Engineer: The target is the ferritin-like metal-binding protein YciE from Terriglobus: MALKTVLLDELRDMYSAENQLVKALPKLAKGAKDKALKAAFQSHLEETKGQVLRLRSVFALLGEKPTGQHCNGMEGVIEEGADALEKDEEGASFDVGIVGAALRTEHYEIAGYEACIAMAQGLGERKIVSLLTANLREELAAAKKITKIGVPLIRRSSTEPEPEPKPKTGKEKYSAKKSKEDETKASRDL

The starting minibinder is: QQYEAIEFSADELRFAIREMREDLADGEASAEDRDDLEDNIAAAERMLAQAEANGGVYRYYFDRQ

The predicted pose of the binder on its target:
């Protein structure tokens, strides 16, 4: 059936996304400074491992092998999270950047599960809907927890003094004079 | 808000580990899928050890705060 094929393709994408996130969450936990934020990432890592097992059960209910299809969307969002870990922000502002990156990963997954649930409902696959809904509830709770942790971090960041900009070398101030290849990339990003 | 428990029985975890090991032994998994299987087996084995230490159930709570 065409709908089952579309659902299966989305599930393989989500399976890849979850497995990518299993690898990314330890890095976020290690790089975050705030204790509550670290604990939230560690906790969500355990949830994500369980979500992979639920996805495997969904494949079994469809009579399909539990194989992934590389999720380019999650890869891109995880790269944005890696960029947040490399920023030269100080104090609470560093963790605020990580909160933002983490929320994007959670909402990417929330959207994916909502779409898969709608398709599974259209197929009348009640057990699959139940399993996917359990994963969705965990993602919603994780996003809510991260948002709540972000509130005092944002408040603290807003009252911190701006860092003095002098540590950068004078010739390494932001330069728009990149090579031709870099200019081509920058114009394409418009 | 109420806490909801995530539960996996030791039997469910043993089945998942066996299934993943069979998939790995099949030899048809992609390189990415093989890497994921190895990670997931290791994770499920840790969950199983905790389940066996906790009356046969791995349990985790969410929906707090």
């Amino acid at each position: 059936m065409a709908l089952k094929t579309v659902l299966l393709d989305e599930l393989r994408d989500m399976y890849s996304a979850e497995n990518q996130l299993v690898k990314a969450l330890p890095k976020l936990a290690k790089g975050a400074k705030d204790k509550a934020l670290k604990a939230a990432f560690q906790s969500h890592l355990e949830e994500t491992k369980g979500q992979v097992l639920r996805l495997r059960s969904v494949f079994a209910l469809l009579g399909e092998k539990p194989t992934g299809q590389h999720c380019n969307g999650m890869e891109g969002v995880i790269e944005e999270g890696a960029d947040a870990l490399e920023k030269d922000e100080e104090g609470a502002s560093f963790d605020v950047g990580i909160v933002g990156a983490a929320l994007r990963t959670e909402h990417y997954e929330i959207a994916g599960y909502e779409a898969c649930i709608a398709m599974a409902q259209g197929l009348g696959e009640r057990k699959i809907v139940s399993l996917l809904t359990a994963n969705l509830r965990e993602e919603l709770a994780a996003a809510k927890k991260i948002t709540k942790i972000g509130v005092p971090l944002i408040r603290r960041s807003s009252t911190e003094p701006e860092p003095e900009p002098k540590p950068k070398t004078g010739k390494e101030k932001y330069s728009a004079k990149k090579s031709k290849e870099d200019e081509t990339k920058a114009s394409r990003d418009l | 808000q109420q806490y909801e428990a995530i539960e996996f029985s030791a039997d469910e975890l043993r089945f998942a580990i066996r299934e993943m090991r069979e998939d790995l032994a099949d030899g048809e998994a992609s390189a990415e899928d093989r890497d994921d299987l190895e990670d997931n087996i290791a994770a499920a084995e840790r969950m199983l050890a905790q389940a066996e230490a906790n009356g046969g159930v791995y349990r985790y709570y969410f929906d707090r705060q």

Analyst: All structures and binding effects here are computed predictions, so experiments might show otherwise.

Engineer: In the binder, F62 rests on target R137, E138 and A141, while A5 and E12 have no steady partner. Would a mutant with A5→S, E12→F and F62→R outcompete the starting design?

Analyst: Yes, it is predicted to, and it becomes the incumbent. F12 meets target L53, R62 forms a salt bridge with target E47, and S5 stays free. Nonpolar contact and charge pairing may both help.

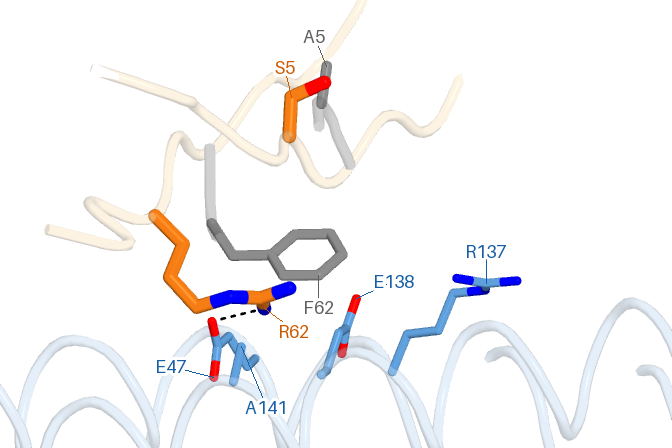
F62→R and A5→S, with old side chains gray, new ones orange, and target E47, R137, E138 and A141 blue. Here and below, any dashes link polar atoms that lie close in one sampled model; some don't hold up in repeat predictions, and the text doesn't count them.

Engineer: Will F8→Y, D33→E, N40→K and R62→G strengthen modelled binding? On the target, F8 touches G50 and R54, D33 touches T67, N40 hydrogen-bonds to N19, and R62 pairs with E47.

Analyst: No, predicted binding is far weaker. No reliable bound structure emerges to show why.

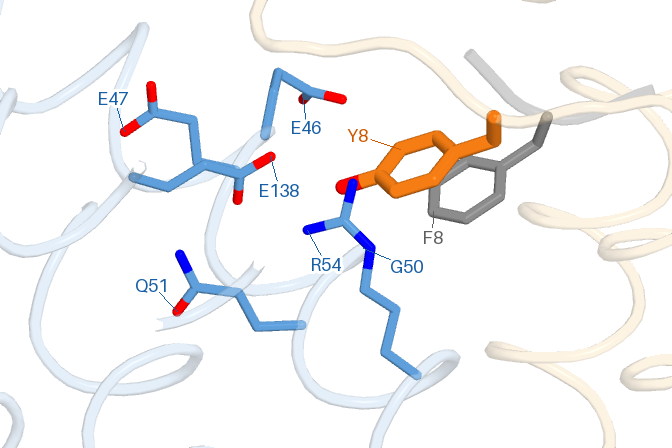
F8→Y near target E47, G50, Q51 and R54.

Engineer: Is computed binding impaired by F8→Y with E32→P? E32 only grazes target S16 and H70.

Analyst: Yes, severely in the prediction, again without a dependable placement. The added hydroxyl may fit poorly, or proline may disturb the binder's second helix.

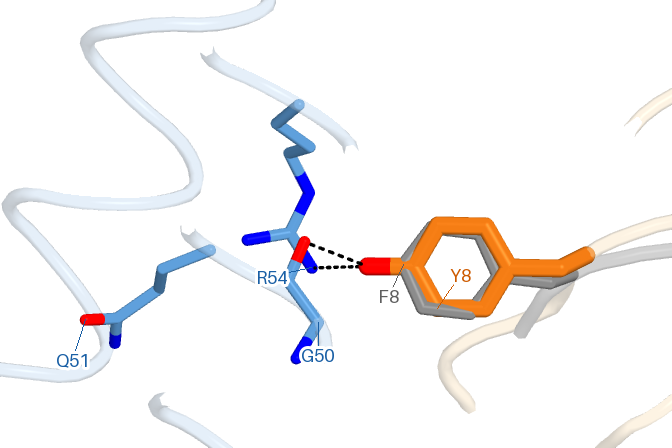
F8→Y near target G50, Q51 and R54.

Engineer: Rank D33→T plus D36→Q against the incumbent. In that helix, D33 touches target T67, while D36 touches target N19 and pairs with K23.

Analyst: The incumbent is predicted to bind more strongly. T33 loses contact and Q36 keeps only N19, so the missing salt bridge is a plausible cost.

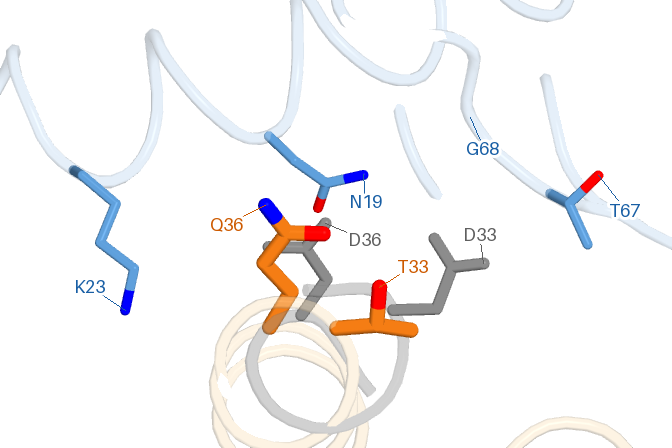
D36→Q and D33→T near target N19, K23, T67 and G68.

Engineer: Would E19→N with M47→I outcompete the incumbent? E19 brushes target R56, and M47 leans on target K49.

Analyst: No, it is expected to lose badly. Its position on the target is too uncertain to suggest a cause.

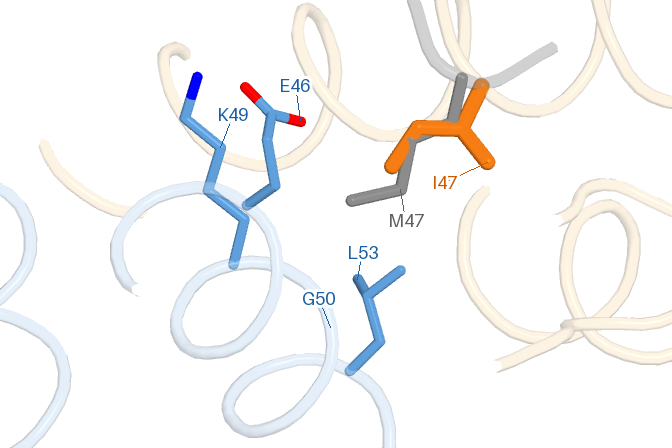
M47→I near target E46, K49, G50 and L53.

Engineer: Is a mutant with I6→H, N40→S, A43→E and R62→Y expected to engage the target more strongly? I6 and R62 touch target E47 and E138, N40 bonds to target N19, and A43 meets target K49.

Analyst: No, about as strongly in the model, so the incumbent stays. H6 hydrogen-bonds to target R54 and E138, and E43 pairs with K49, perhaps offsetting the lost E47 bridge and N19 bond.

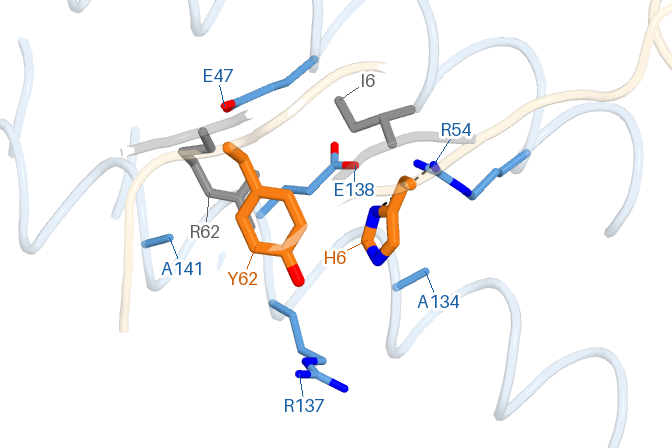
R62→Y and I6→H near target E47, R54, E138 and A141.

Engineer: Is modelled binding impaired by I41→L and Y60→H? I41 has no steady contact; Y60, on the second strand, hydrogen-bonds to target S43 and touches E46.

Analyst: Not at all; predicted binding improves, and both are kept. H60 retains those contacts and adds a bond to the S43 backbone, while binder Y58 bonds to target E46. The smaller ring may fit better, though L41 could help indirectly.

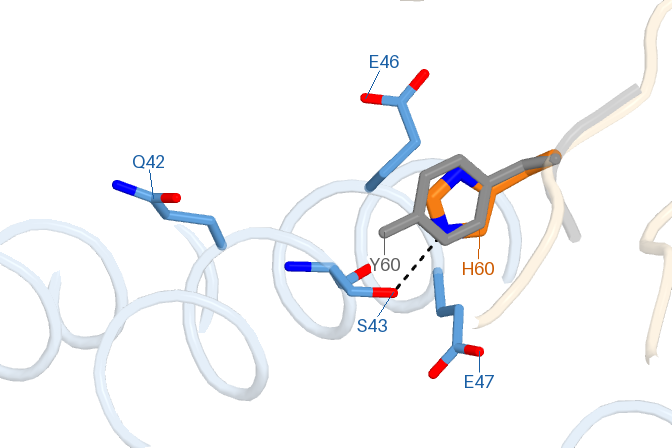
Y60→H near target Q42, S43, E46 and E47.

Engineer: Which is predicted to bind more strongly, the incumbent or F12→R with H60→R? F12, in the first helix, covers target L53 and S57; H60 holds target S43 and E46.

Analyst: The incumbent, by prediction. R60 loses the backbone bond. R12 bonds to S57 but leaves L53 and nears target R54, where like charges probably repel.

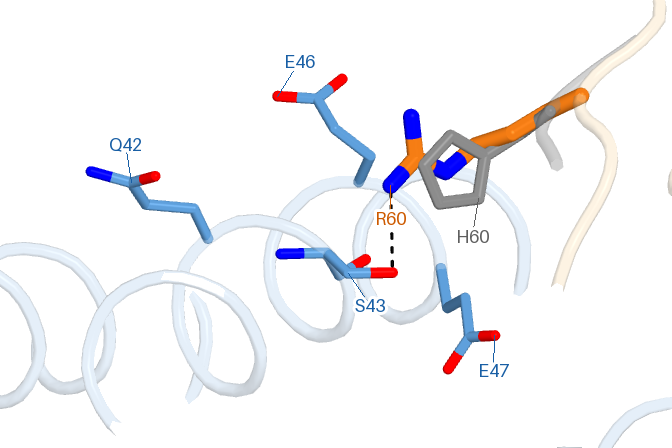
H60→R near target Q42, S43, E46 and E47.

Engineer: Would F12→Y, A16→L, D36→Y and A44→L outcompete the incumbent? F12 and A44 touch target L53, A16 grazes it, and D36 pairs with target K23.

Analyst: No, a heavy loss is predicted. Both leucines touch L53, but Y12 gives it up and bonds to target S57, and Y36 loses the K23 bridge. Either loss could matter.

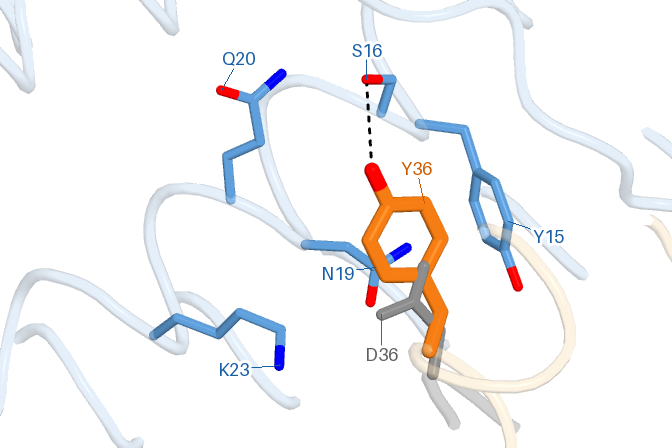
D36→Y near target Y15, N19 and K23.

Engineer: Will A16→Q, L37→D, M47→Y and D63→E tighten predicted binding? A16 and L37 skim target L53 and R56 respectively, M47 touches target K49, and D63's backbone bonds to target K145.

Analyst: No, modelled binding weakens. Q16 and D37 engage R56, and Y47 bonds to target E46, but binder E19 loses its R56 bridge and the K145 bond disappears. The new contacts may displace better ones.

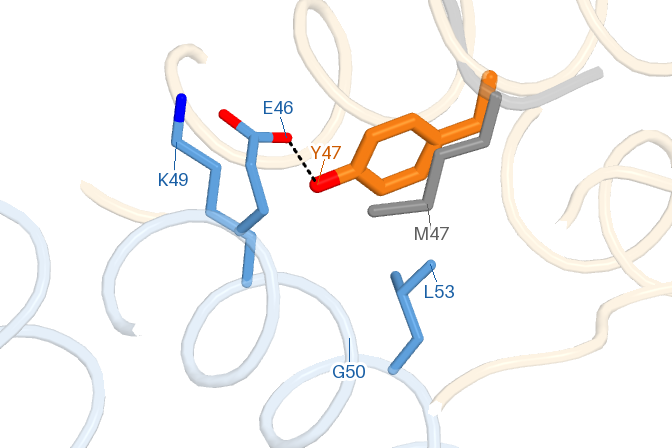
M47→Y near target E46, K49, G50 and L53.

Engineer: Is computed binding impaired by L13→T and R64→K? L13 scarcely reaches target L53, and R64 only brushes target K145.

Analyst: Yes, the predicted drop is large. Neither replacement makes steady contact, and binder R62 leaves target A141, but such small losses don't explain it.

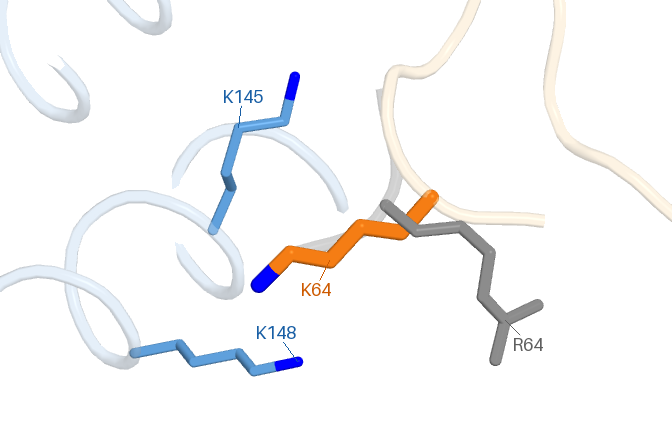
R64→K near target K145 and K148.

Engineer: Rank F8→L, D36→T and Q65→E against the incumbent. F8 lies on target G50 and R54, D36 pairs with target K23, and Q65 grazes target K145 and K148.

Analyst: The incumbent is predicted to be far stronger. L8 makes only glancing contact, T36 trades the bridge for a hydrogen bond, and E65 disengages. Losing the ring and D36's charge may both hurt.

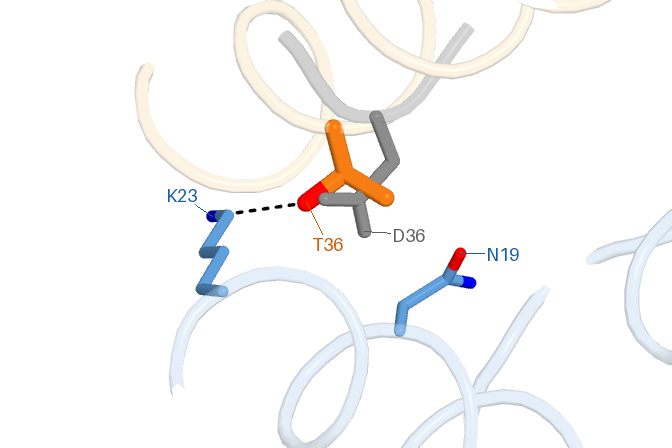
D36→T near target N19 and K23.

Engineer: Would I6→L with N40→I outcompete the incumbent? I6, on the first strand, touches target E47 and E138; N40 bonds to target N19 and touches V52.

Analyst: Yes, it is expected to, and both carry forward. L6 settles on target E46, E47 and G50, I40 covers target K49, V52 and L53, and binder S5 bonds to E47. Burying more nonpolar surface may outweigh the lost N19 bond.

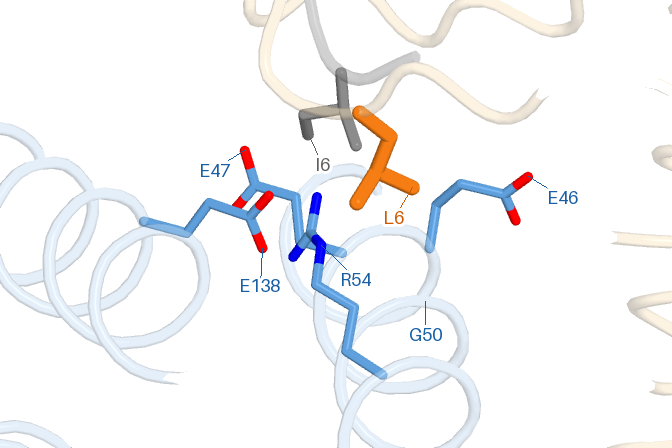
I6→L near target E46, E47, G50 and E138.

Engineer: Is a mutant with E4→V, A16→S, M20→I and Q50→K expected to engage the target more strongly? M20 touches target L53 and R56, A16 skims L53, and the others lack steady partners.

Analyst: Yes, more strongly in the model, making this the incumbent. I20 keeps only R56, binder H60 reaches target E47, and binder Q65's backbone bonds to target K148. The changed residues gain no contacts, so the cause is unclear.

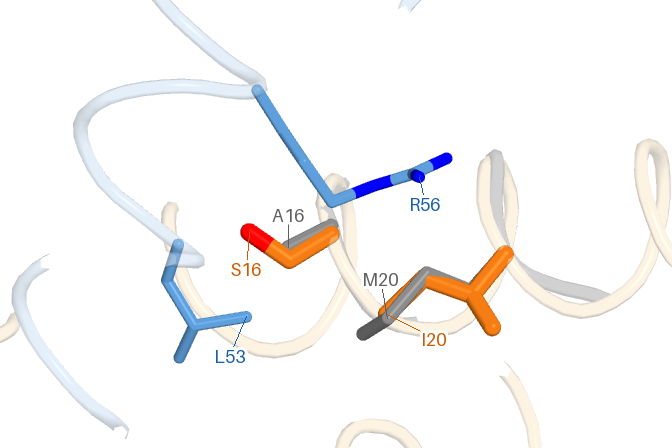
M20→I and A16→S near target L53 and R56.

Engineer: Is modelled binding impaired by S5→K, F8→D, E19→W and I20→Q? S5 bonds to target E47, F8 covers target G50 and R54, and E19 and I20 hold target R56.

Analyst: Yes, greatly in the prediction, with no trustworthy bound arrangement. Disturbing several contact points at once may be responsible.

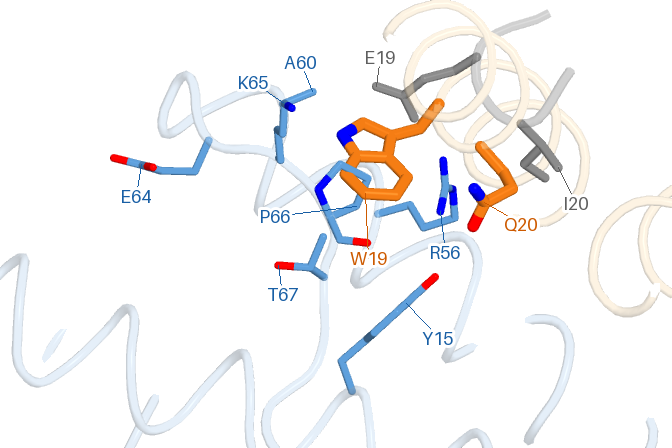
I20→Q and E19→W, overlaid on the earlier design's pose, near target Y15, R56, A60 and K65.

Engineer: Which is expected to bind more strongly, the incumbent or F8→Y, E19→A, D39→M and A43→V? On the target, F8 touches G50 and R54, E19 pairs with R56, D39 pairs with K23, and A43 meets K49.

Analyst: The incumbent, by a wide predicted margin. Y8 bonds to the G50 backbone but leaves R54, while M39 lies against target N19, V22 and K23. Both salt bridges vanish, which probably contributes.

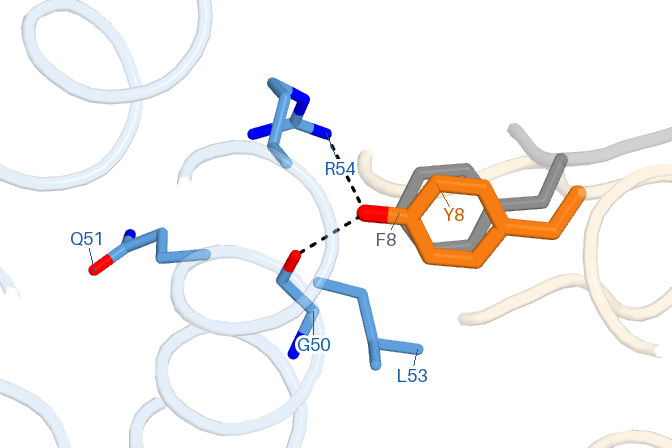
F8→Y near target G50, Q51, L53 and R54.

Engineer: Which design is best overall?

Analyst: The incumbent, predicted to bind far better than the start, carries E4→V, A5→S, I6→L, E12→F, A16→S, M20→I, N40→I, I41→L, Q50→K, Y60→H and F62→R: QQYVSLEFSADFLRFSIREIREDLADGEASAEDRDDLEDILAAAERMLAKAEANGGVYRHYRDRQ

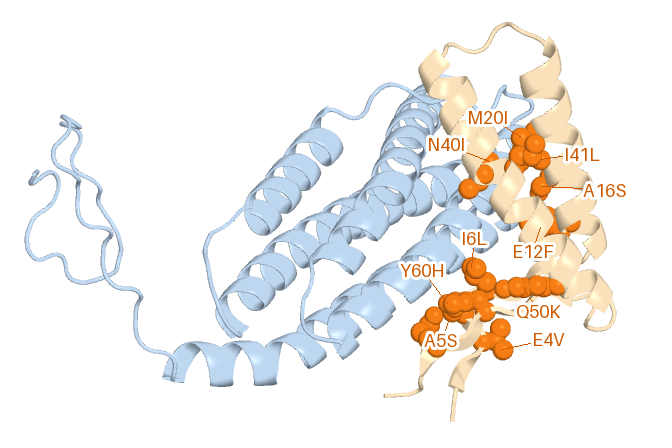
The final complex, with the target pale blue, the binder pale orange and side chains differing from the start as orange spheres.

Engineer: What does this target want from a binder?

Analyst: The predictions favor a nonpolar centre, with binder L6, F8, F12, I40 and A44 covering the target helix around G50, V52 and L53. Around it they favor complementary charges: binder D35, D36 and D39 at target K23, binder E19 and D23 at target R56, and binder R62 at target E47. Binder H60 supplies hydrogen bonds to target S43.

They argue against replacing binder F8, removing the acids at binder 19 and 36, or putting positive charge beside target R54. Every mutant combines changes, however, so each single-position preference remains an inference.